Designing a helical minibinder for a DUF4296 protein

How do you cover a surface that is partly oily and partly charged? That was the problem posed by a helical site on a DUF4296 domain-containing protein from Cytophagales, where nonpolar side chains lay among glutamates, lysines and arginine. Burying nonpolar surface generally favors association, while taking water away from a charge is costly unless a partner replaces it.

The target had this sequence: MKKTIFFFVFVIGVISCGDDKAPPYLLSEDEMVGVMVDIHMAEGMASSLPVSYDSSKKLYPLFESRVFEKHQVTDTTYTKSLEFYLRDTEKMKELYGRVIDSLNVKEKIGQEED

The starting minibinder, 73 residues long, had this one: SEREELEETLRGLIAIIGYLSEQIRETEARLAAAEAAGAPPEEIRQIASNLRILKRAHYGMSQHKQSVLRRLQ

Structure prediction before any mutation:
């Protein structure tokens, strides 16, 4: 008989998340991580400028707007997606872990390139 | 309902802020330990970078929590 690596079949996904219908606005997990990474990068750049904290706060929306344009998403779509993911704390921790890991990689590359 | 969704979001925000607070404390401890051990400057910079990211995330989630609280009034 052929040796079979048996994987247990997950049929669980059909009942999770309160319903099977992801809202039409929802960013996928990969898209969400990508936007979050870029927002954190933009905020880090804004806070490193030689300007006052009050001036830095005025720059954050401008930097965020550029991130949203890059990803072709609206502020509302991002915010609604964030709130959707926040309702599943374990999922949100997983996404944040990916964001933190990606930011560390980008900082290392930026330090060593050029 | 909309209110129930906001309350679930608030609970999620409280939990994520607590997670980030714990990560900040652990990272602060790692930074202090690395400095005391005379770790290479590159290692110190990376730990400090992680700490900066965590603090920005914590602040952002705290601002979002306040926004949700105002919507629940």

Every structure and outcome here came from computation, and nothing was measured.

The binder met the site with two helices. The first lay against the target's L86, R87, M92 and K93, while the second ran from the target's E107 and N104 past Y96 to E83. Each variant was made from the best design so far, the reference, and compared with it. Edited positions always belonged to the binder.

We began with G to L at position 12, E to Y at 42, R to H at 52 and Y to M at 59. This variant ranked far worse and could not be placed reliably on the target. The binder's G12 had grazed the target's L86 and T89, so leucine may have lacked room, but methionine also gave up the tyrosine that had hydrogen-bonded to the target's Y53. The causes could not be separated.

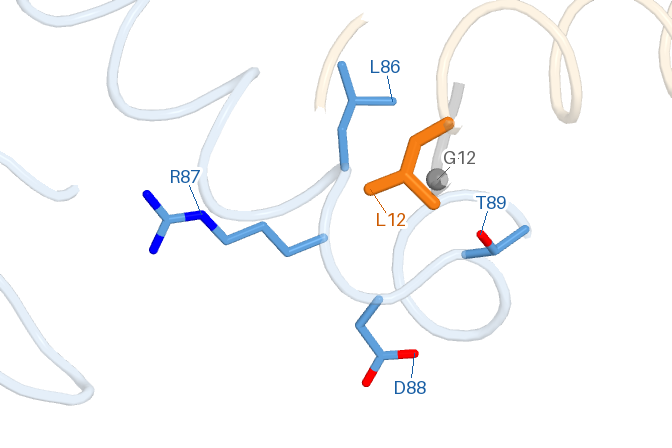
G to L at position 12, with the old residue gray, the new one orange and the target's L86, R87, D88 and T89 blue. Throughout, dashed lines are the polar contacts of just the one model drawn; the discussion ignores those that don't recur across predictions.

Next came I to T at position 16, Q to I at 46, A to K at 57 and Y to W at 59. The result was a far poorer predicted binder, again with no trustworthy arrangement. The binder's I16 had rested on the target's L86, M92, K93 and Y96, and its A57 on that same tyrosine. Putting a hydroxyl and a charge into these largely nonpolar surroundings was a plausible cause.

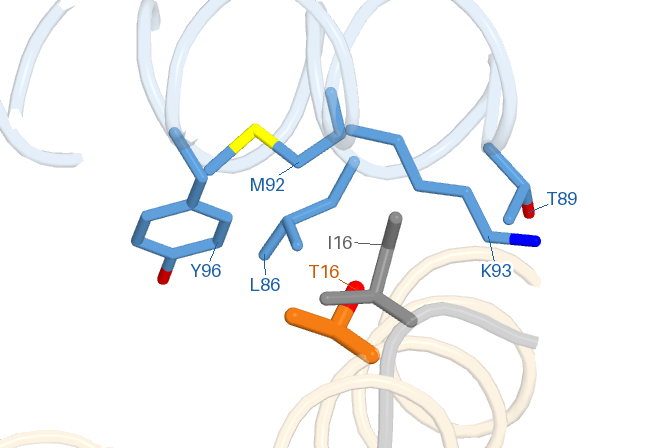
I to T at position 16, beside the target's L86, M92, K93 and Y96.

With E to M at position 8, I to V at 16, Y to F at 19 and R to V at 56, the ranking hardly moved. Methionine kept contact with the target's R87. The smaller valine at 16 lost the target's L86 and K93, while the ring at 19 shifted onto its Y96, G97 and I100. Position 56 traded a salt bridge with the target's E43 for packing, and the binder's R30 gained one with the target's E107. Gains and losses perhaps cancelled, and the starting design remained the reference.

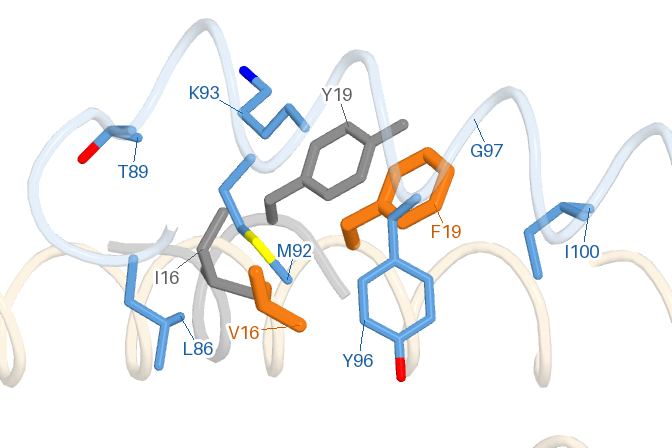
I to V at position 16 and Y to F at 19, near the target's M92, K93, Y96 and I100.

Another variant combined E to S at position 5, T to E at 9, N to H at 50 and V to R at 68. The predicted effect was strongly negative, leaving the binder's placement uncertain. The binder's T9 had lain against the target's E83 and L86, so glutamate there may have met a like charge. The hydrogen bond from position 50 to the target's N104 was also at risk.

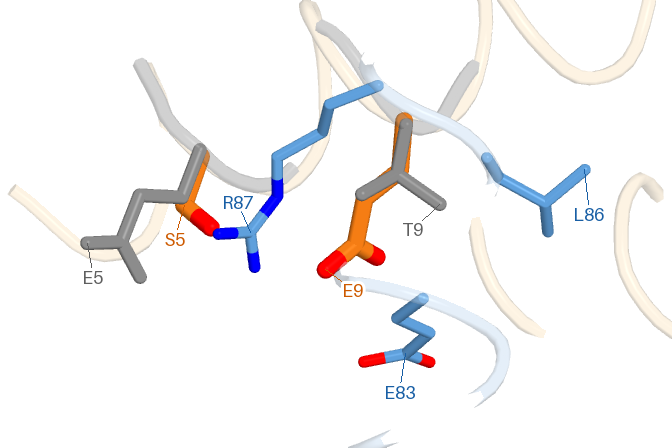
T to E at position 9 and E to S at 5, overlaid on the reference pose by the target's E83, L86 and R87.

G to S at position 60, on its own, was predicted to be harmless but no help. Neither residue made a lasting contact from this spot on the second helix, and the edit was not kept.

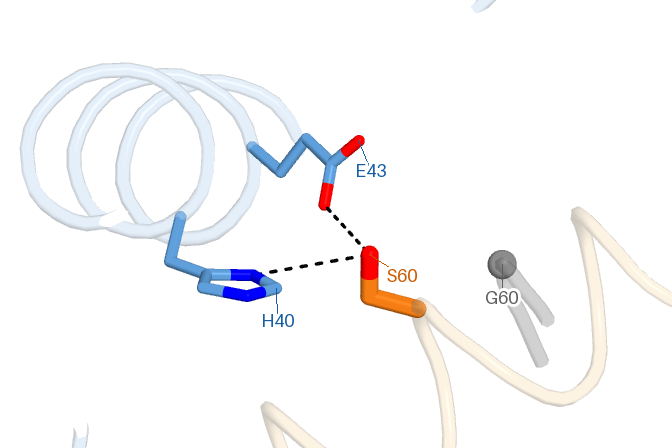
G to S at position 60, with the target's H40 and E43.

Then came L to F at position 20, on the first helix, and the modelled interaction got much stronger. Leucine had made no consistent contact, whereas phenylalanine lay against the target's Y96. The larger, flat side chain probably filled a gap beside that ring. Other contacts shifted too, with the binder's Q46 gaining a hydrogen bond to the target's N104. This variant became the reference.

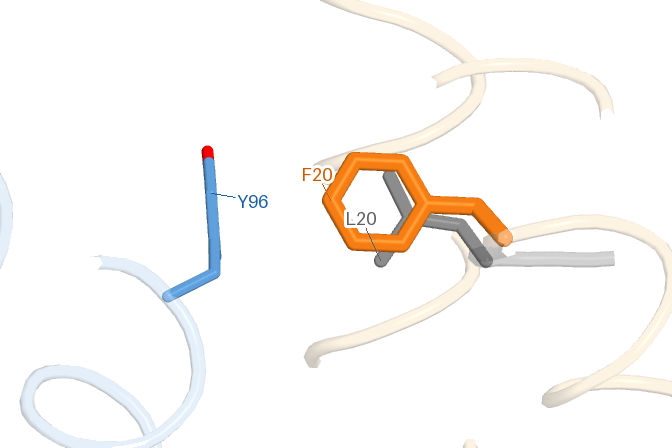
L to F at position 20, next to the target's Y96.

Onto it went E to K at position 5, T to V at 9, A to L at 57 and G to S at 60, giving a better predicted binder. Alanine at 57 had touched only the target's Y96, but leucine also reached its H40 and I100. Serine at 60 now hydrogen-bonded to the target's E43. Positions 5 and 9 stayed against the target's R87, although valine could not keep the hydrogen bond threonine had made there. Fuller packing at 57 seemed a likely contributor, though no edit was isolated. All four were carried forward.

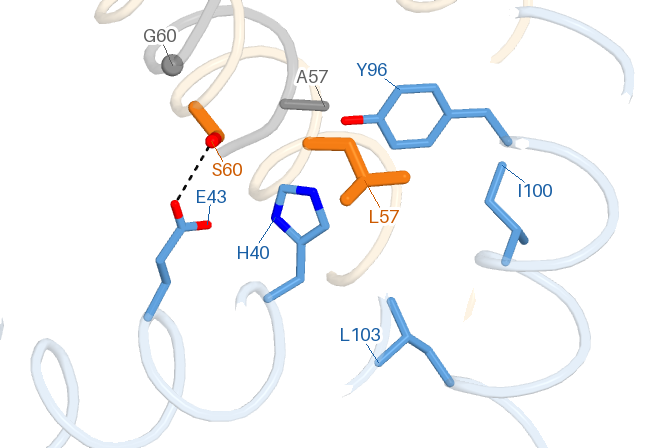
A to L at position 57 and G to S at 60, among the target's H40, E43, Y96 and I100.

K to R at position 5, Y to M at 19, L to A at 57 and S to G at 60 together ranked worse. Arginine gained a salt bridge with the target's E83, and methionine stayed on its K93. However, alanine no longer reached the target's H40 or I100, and glycine lost the hydrogen bond to its E43. Those losses apparently outweighed the new charge pair, and the reference stood.

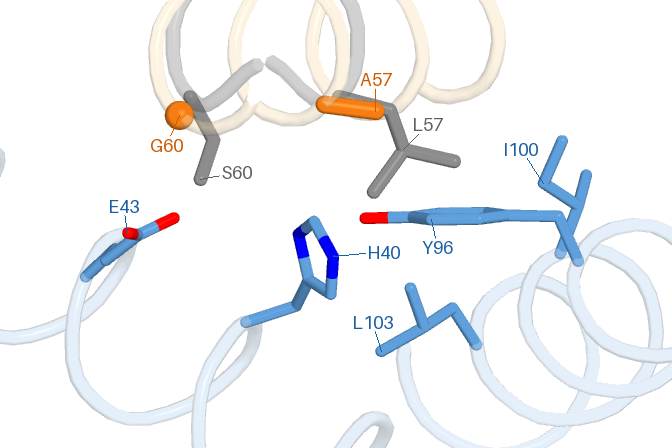
L to A at position 57 and S to G at 60, facing the target's H40, E43, Y96 and I100.

L to N at position 54 was predicted to be harmful. Both residues only brushed the target's I100, so direct contact explained little. The binder's N50 lost its hydrogen bond to the target's N104, and asparagine, a poorer helix former than leucine, may have unsettled this stretch.

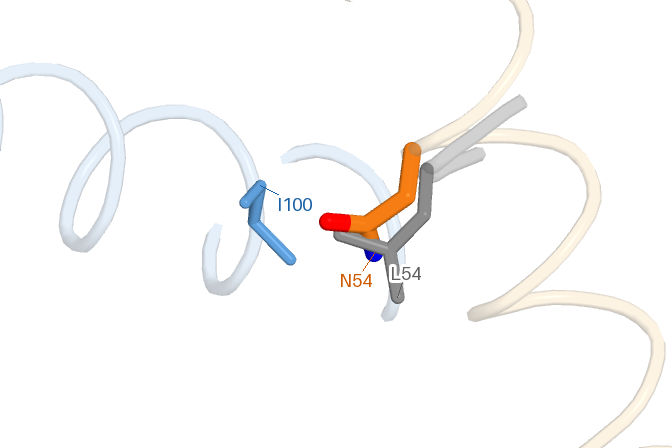
L to N at position 54, near the target's I100.

E to Q at position 8 left the ranking about the same. A salt bridge with the target's R87 became a hydrogen bond, and the packing persisted, suggesting that the charge itself was dispensable. The reference kept its glutamate.

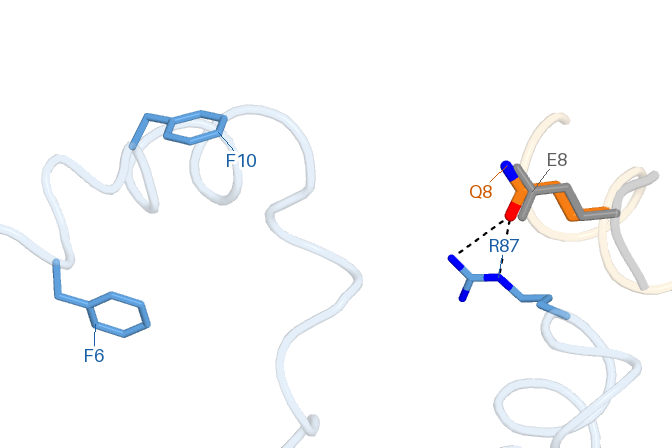
E to Q at position 8, with the target's F6, F10 and R87.

With K to Q at position 5, V to N at 9, Y to D at 19 and N to S at 50, the modelled interaction got much weaker. Positions 5 and 9 both let go of the target's R87, and the binder's H64 came away from the target's E83. Aspartate still touched the target's K93 and serine still bonded to its N104, though the binder's Q46 no longer did. Loosening around the target's E83 and R87 was one plausible explanation.

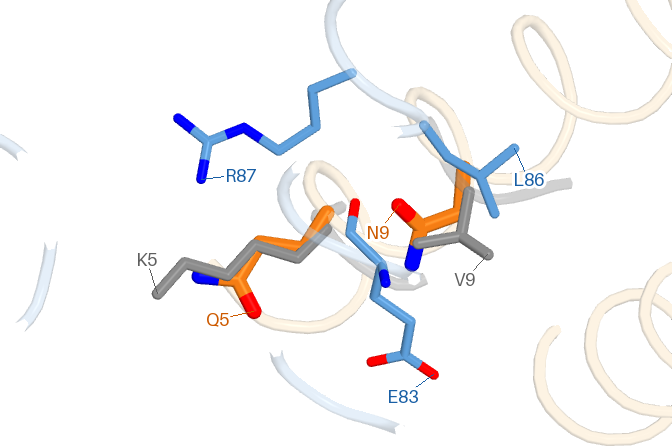
V to N at position 9 and K to Q at 5, beside the target's E83, L86 and R87.

The single edit I to T at position 53 ranked far worse. Isoleucine had nestled against the target's L103 and N104. Threonine touched the target's I100 and L103 and even hydrogen-bonded to its N104, while the binder's Q46 lost its own bond to that residue. A new hydrogen bond, it seemed, could not repay the loss of nonpolar bulk, perhaps because polar groups must first give up their bonds to water.

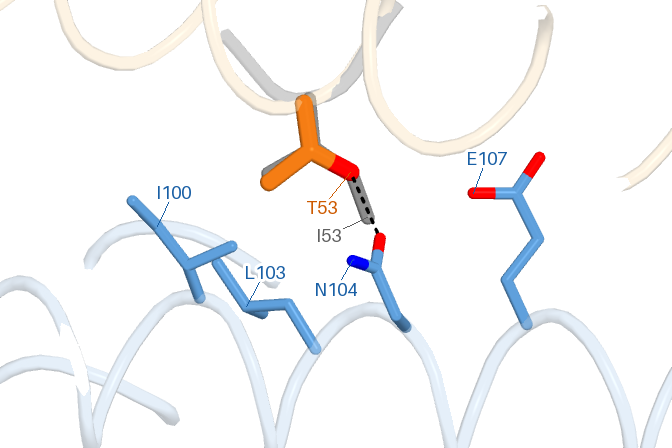
I to T at position 53, among the target's I100, L103, N104 and E107.

For S to A at position 49, the predicted effect was neutral. The hydrogen bond to the target's E107 disappeared, as did the salt bridge from the binder's R52 to the same glutamate. These polar links apparently contributed little overall. The reference was unchanged.

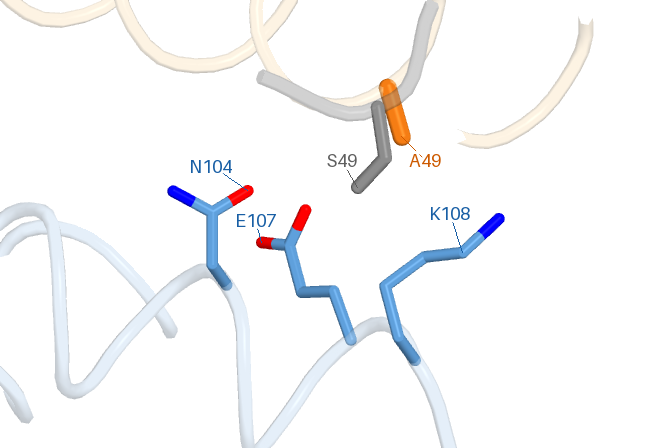
S to A at position 49, near the target's N104, E107 and K108.

R to E at position 52, I to N at 53, L to E at 57 and H to E at 64 made a far poorer predicted binder, for which no dependable complex emerged. In the reference, position 52 had paired with the target's E107 and position 64 with its E83, so the new glutamates may have been repelled. Meanwhile, positions 53 and 57 lost the nonpolar side chains that had covered the target's L103, Y96 and I100.

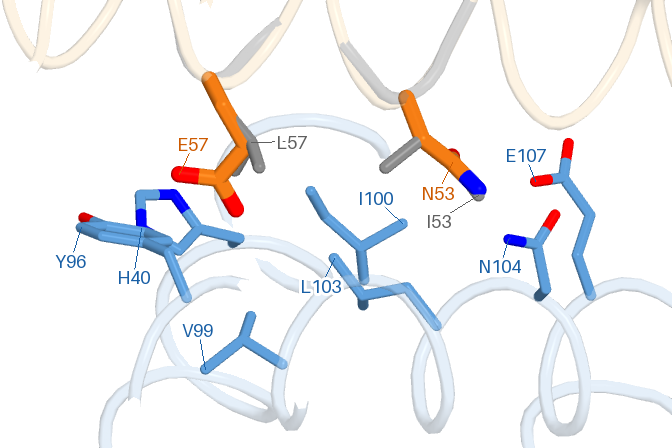
L to E at position 57 and I to N at 53, overlaid on the reference pose by the target's H40, Y96, I100, L103 and N104.

V to N at position 9, R to Y at 52, L to S at 57 and S to N at 60 were together predicted to be very harmful. Both asparagines made hydrogen bonds, to the target's E83 and E43 respectively. Yet position 9 lost the target's R87, tyrosine gave up the salt bridge to its E107, and serine fell short of its H40 and I100. Polar contacts again seemed a poor substitute for packing, although the blame could not be assigned to one edit.

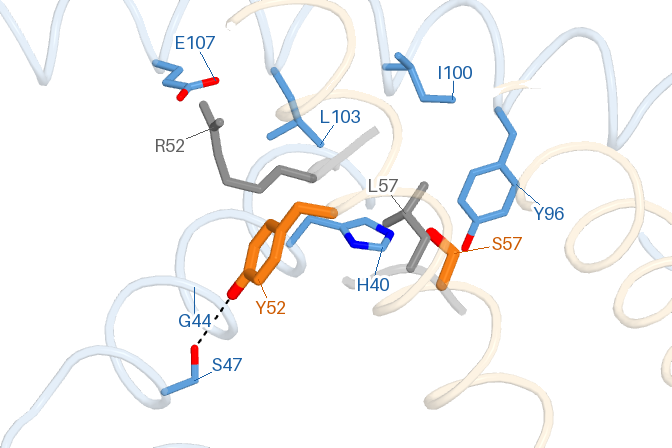
L to S at position 57 and R to Y at 52, with the target's H40, G44, S47, Y96, I100 and E107.

F to L at position 20 weakened the modelled interaction greatly. The contact with the target's Y96 vanished and nothing replaced it. This reversal supported the earlier inference that the ring's reach mattered, even with leucine now at 57.

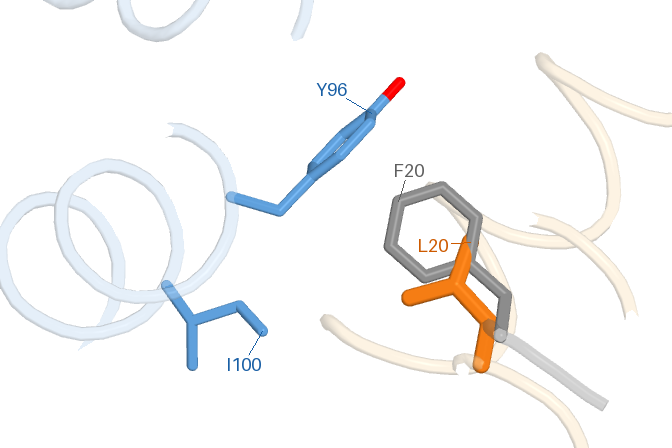
F to L at position 20, beside the target's Y96 and I100.

A variant with E to Y at position 8, L to T at 13, R to T at 52 and I to T at 53 ranked worse. Tyrosine stayed on the target's R87 without a salt bridge, position 13 drew back from its L86, and position 52 lost its E107. Threonine at 53 kept the target's L103 and hydrogen-bonded to its E107. Reduced nonpolar packing probably hurt again, but the contacts did not clearly explain why the penalty was smaller than for the edit at 53 alone.

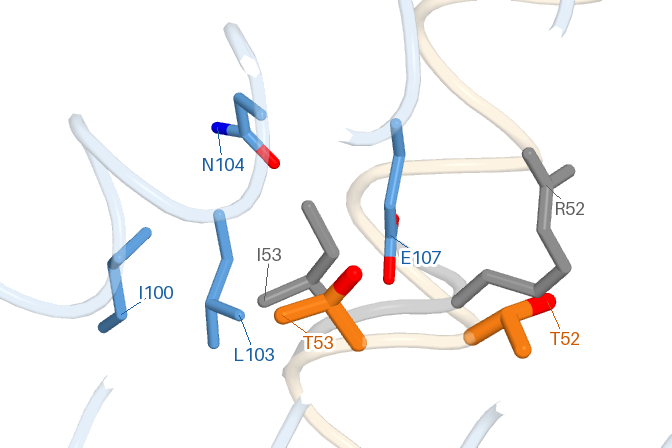
I to T at position 53 and R to T at 52, near the target's I100, L103, N104 and E107.

The best design overall therefore carried E to K at position 5, T to V at 9, L to F at 20, A to L at 57 and G to S at 60. It ranked far better than the start, and its interface was predicted with confidence.

Its sequence was: SEREKLEEVLRGLIAIIGYFSEQIRETEARLAAAEAAGAPPEEIRQIASNLRILKRLHYSMSQHKQSVLRRLQ

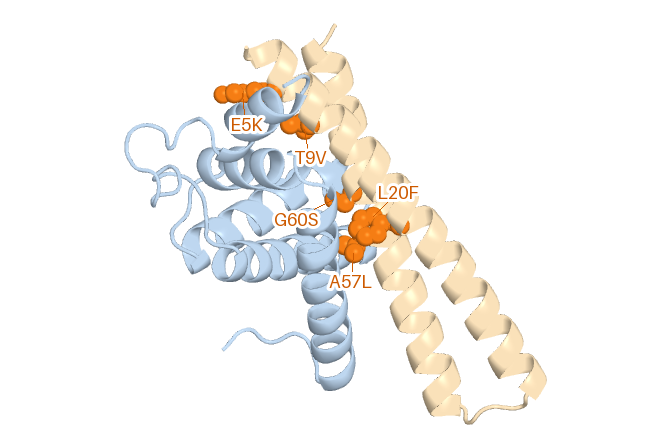
The whole final complex, with the target pale blue, the binder pale orange and the side chains that differ from the start as orange spheres.

So what did this target want? Above all, the predictions favored substantial nonpolar side chains over its Y96, I100 and L103. Single edits supported phenylalanine at binder position 20, isoleucine at 53 and, for less obvious reasons, leucine at 54. Leucine at 57, valine at 9 and nonpolar residues at 13 and 16 had support only from combined edits.

Around that core, the favored design offered hydrogen-bonding partners: Q46 and N50 for the target's N104, S60 for its E43 and H64 for its E83. Their individual worth remained unproven, while the charge at position 8 and the hydroxyl at 49 appeared optional. The predictions argued against shrinking the core side chains at 20, 53 and 57, against trading their packing for polar contacts and, more tentatively, against placing acidic residues opposite the target's glutamates.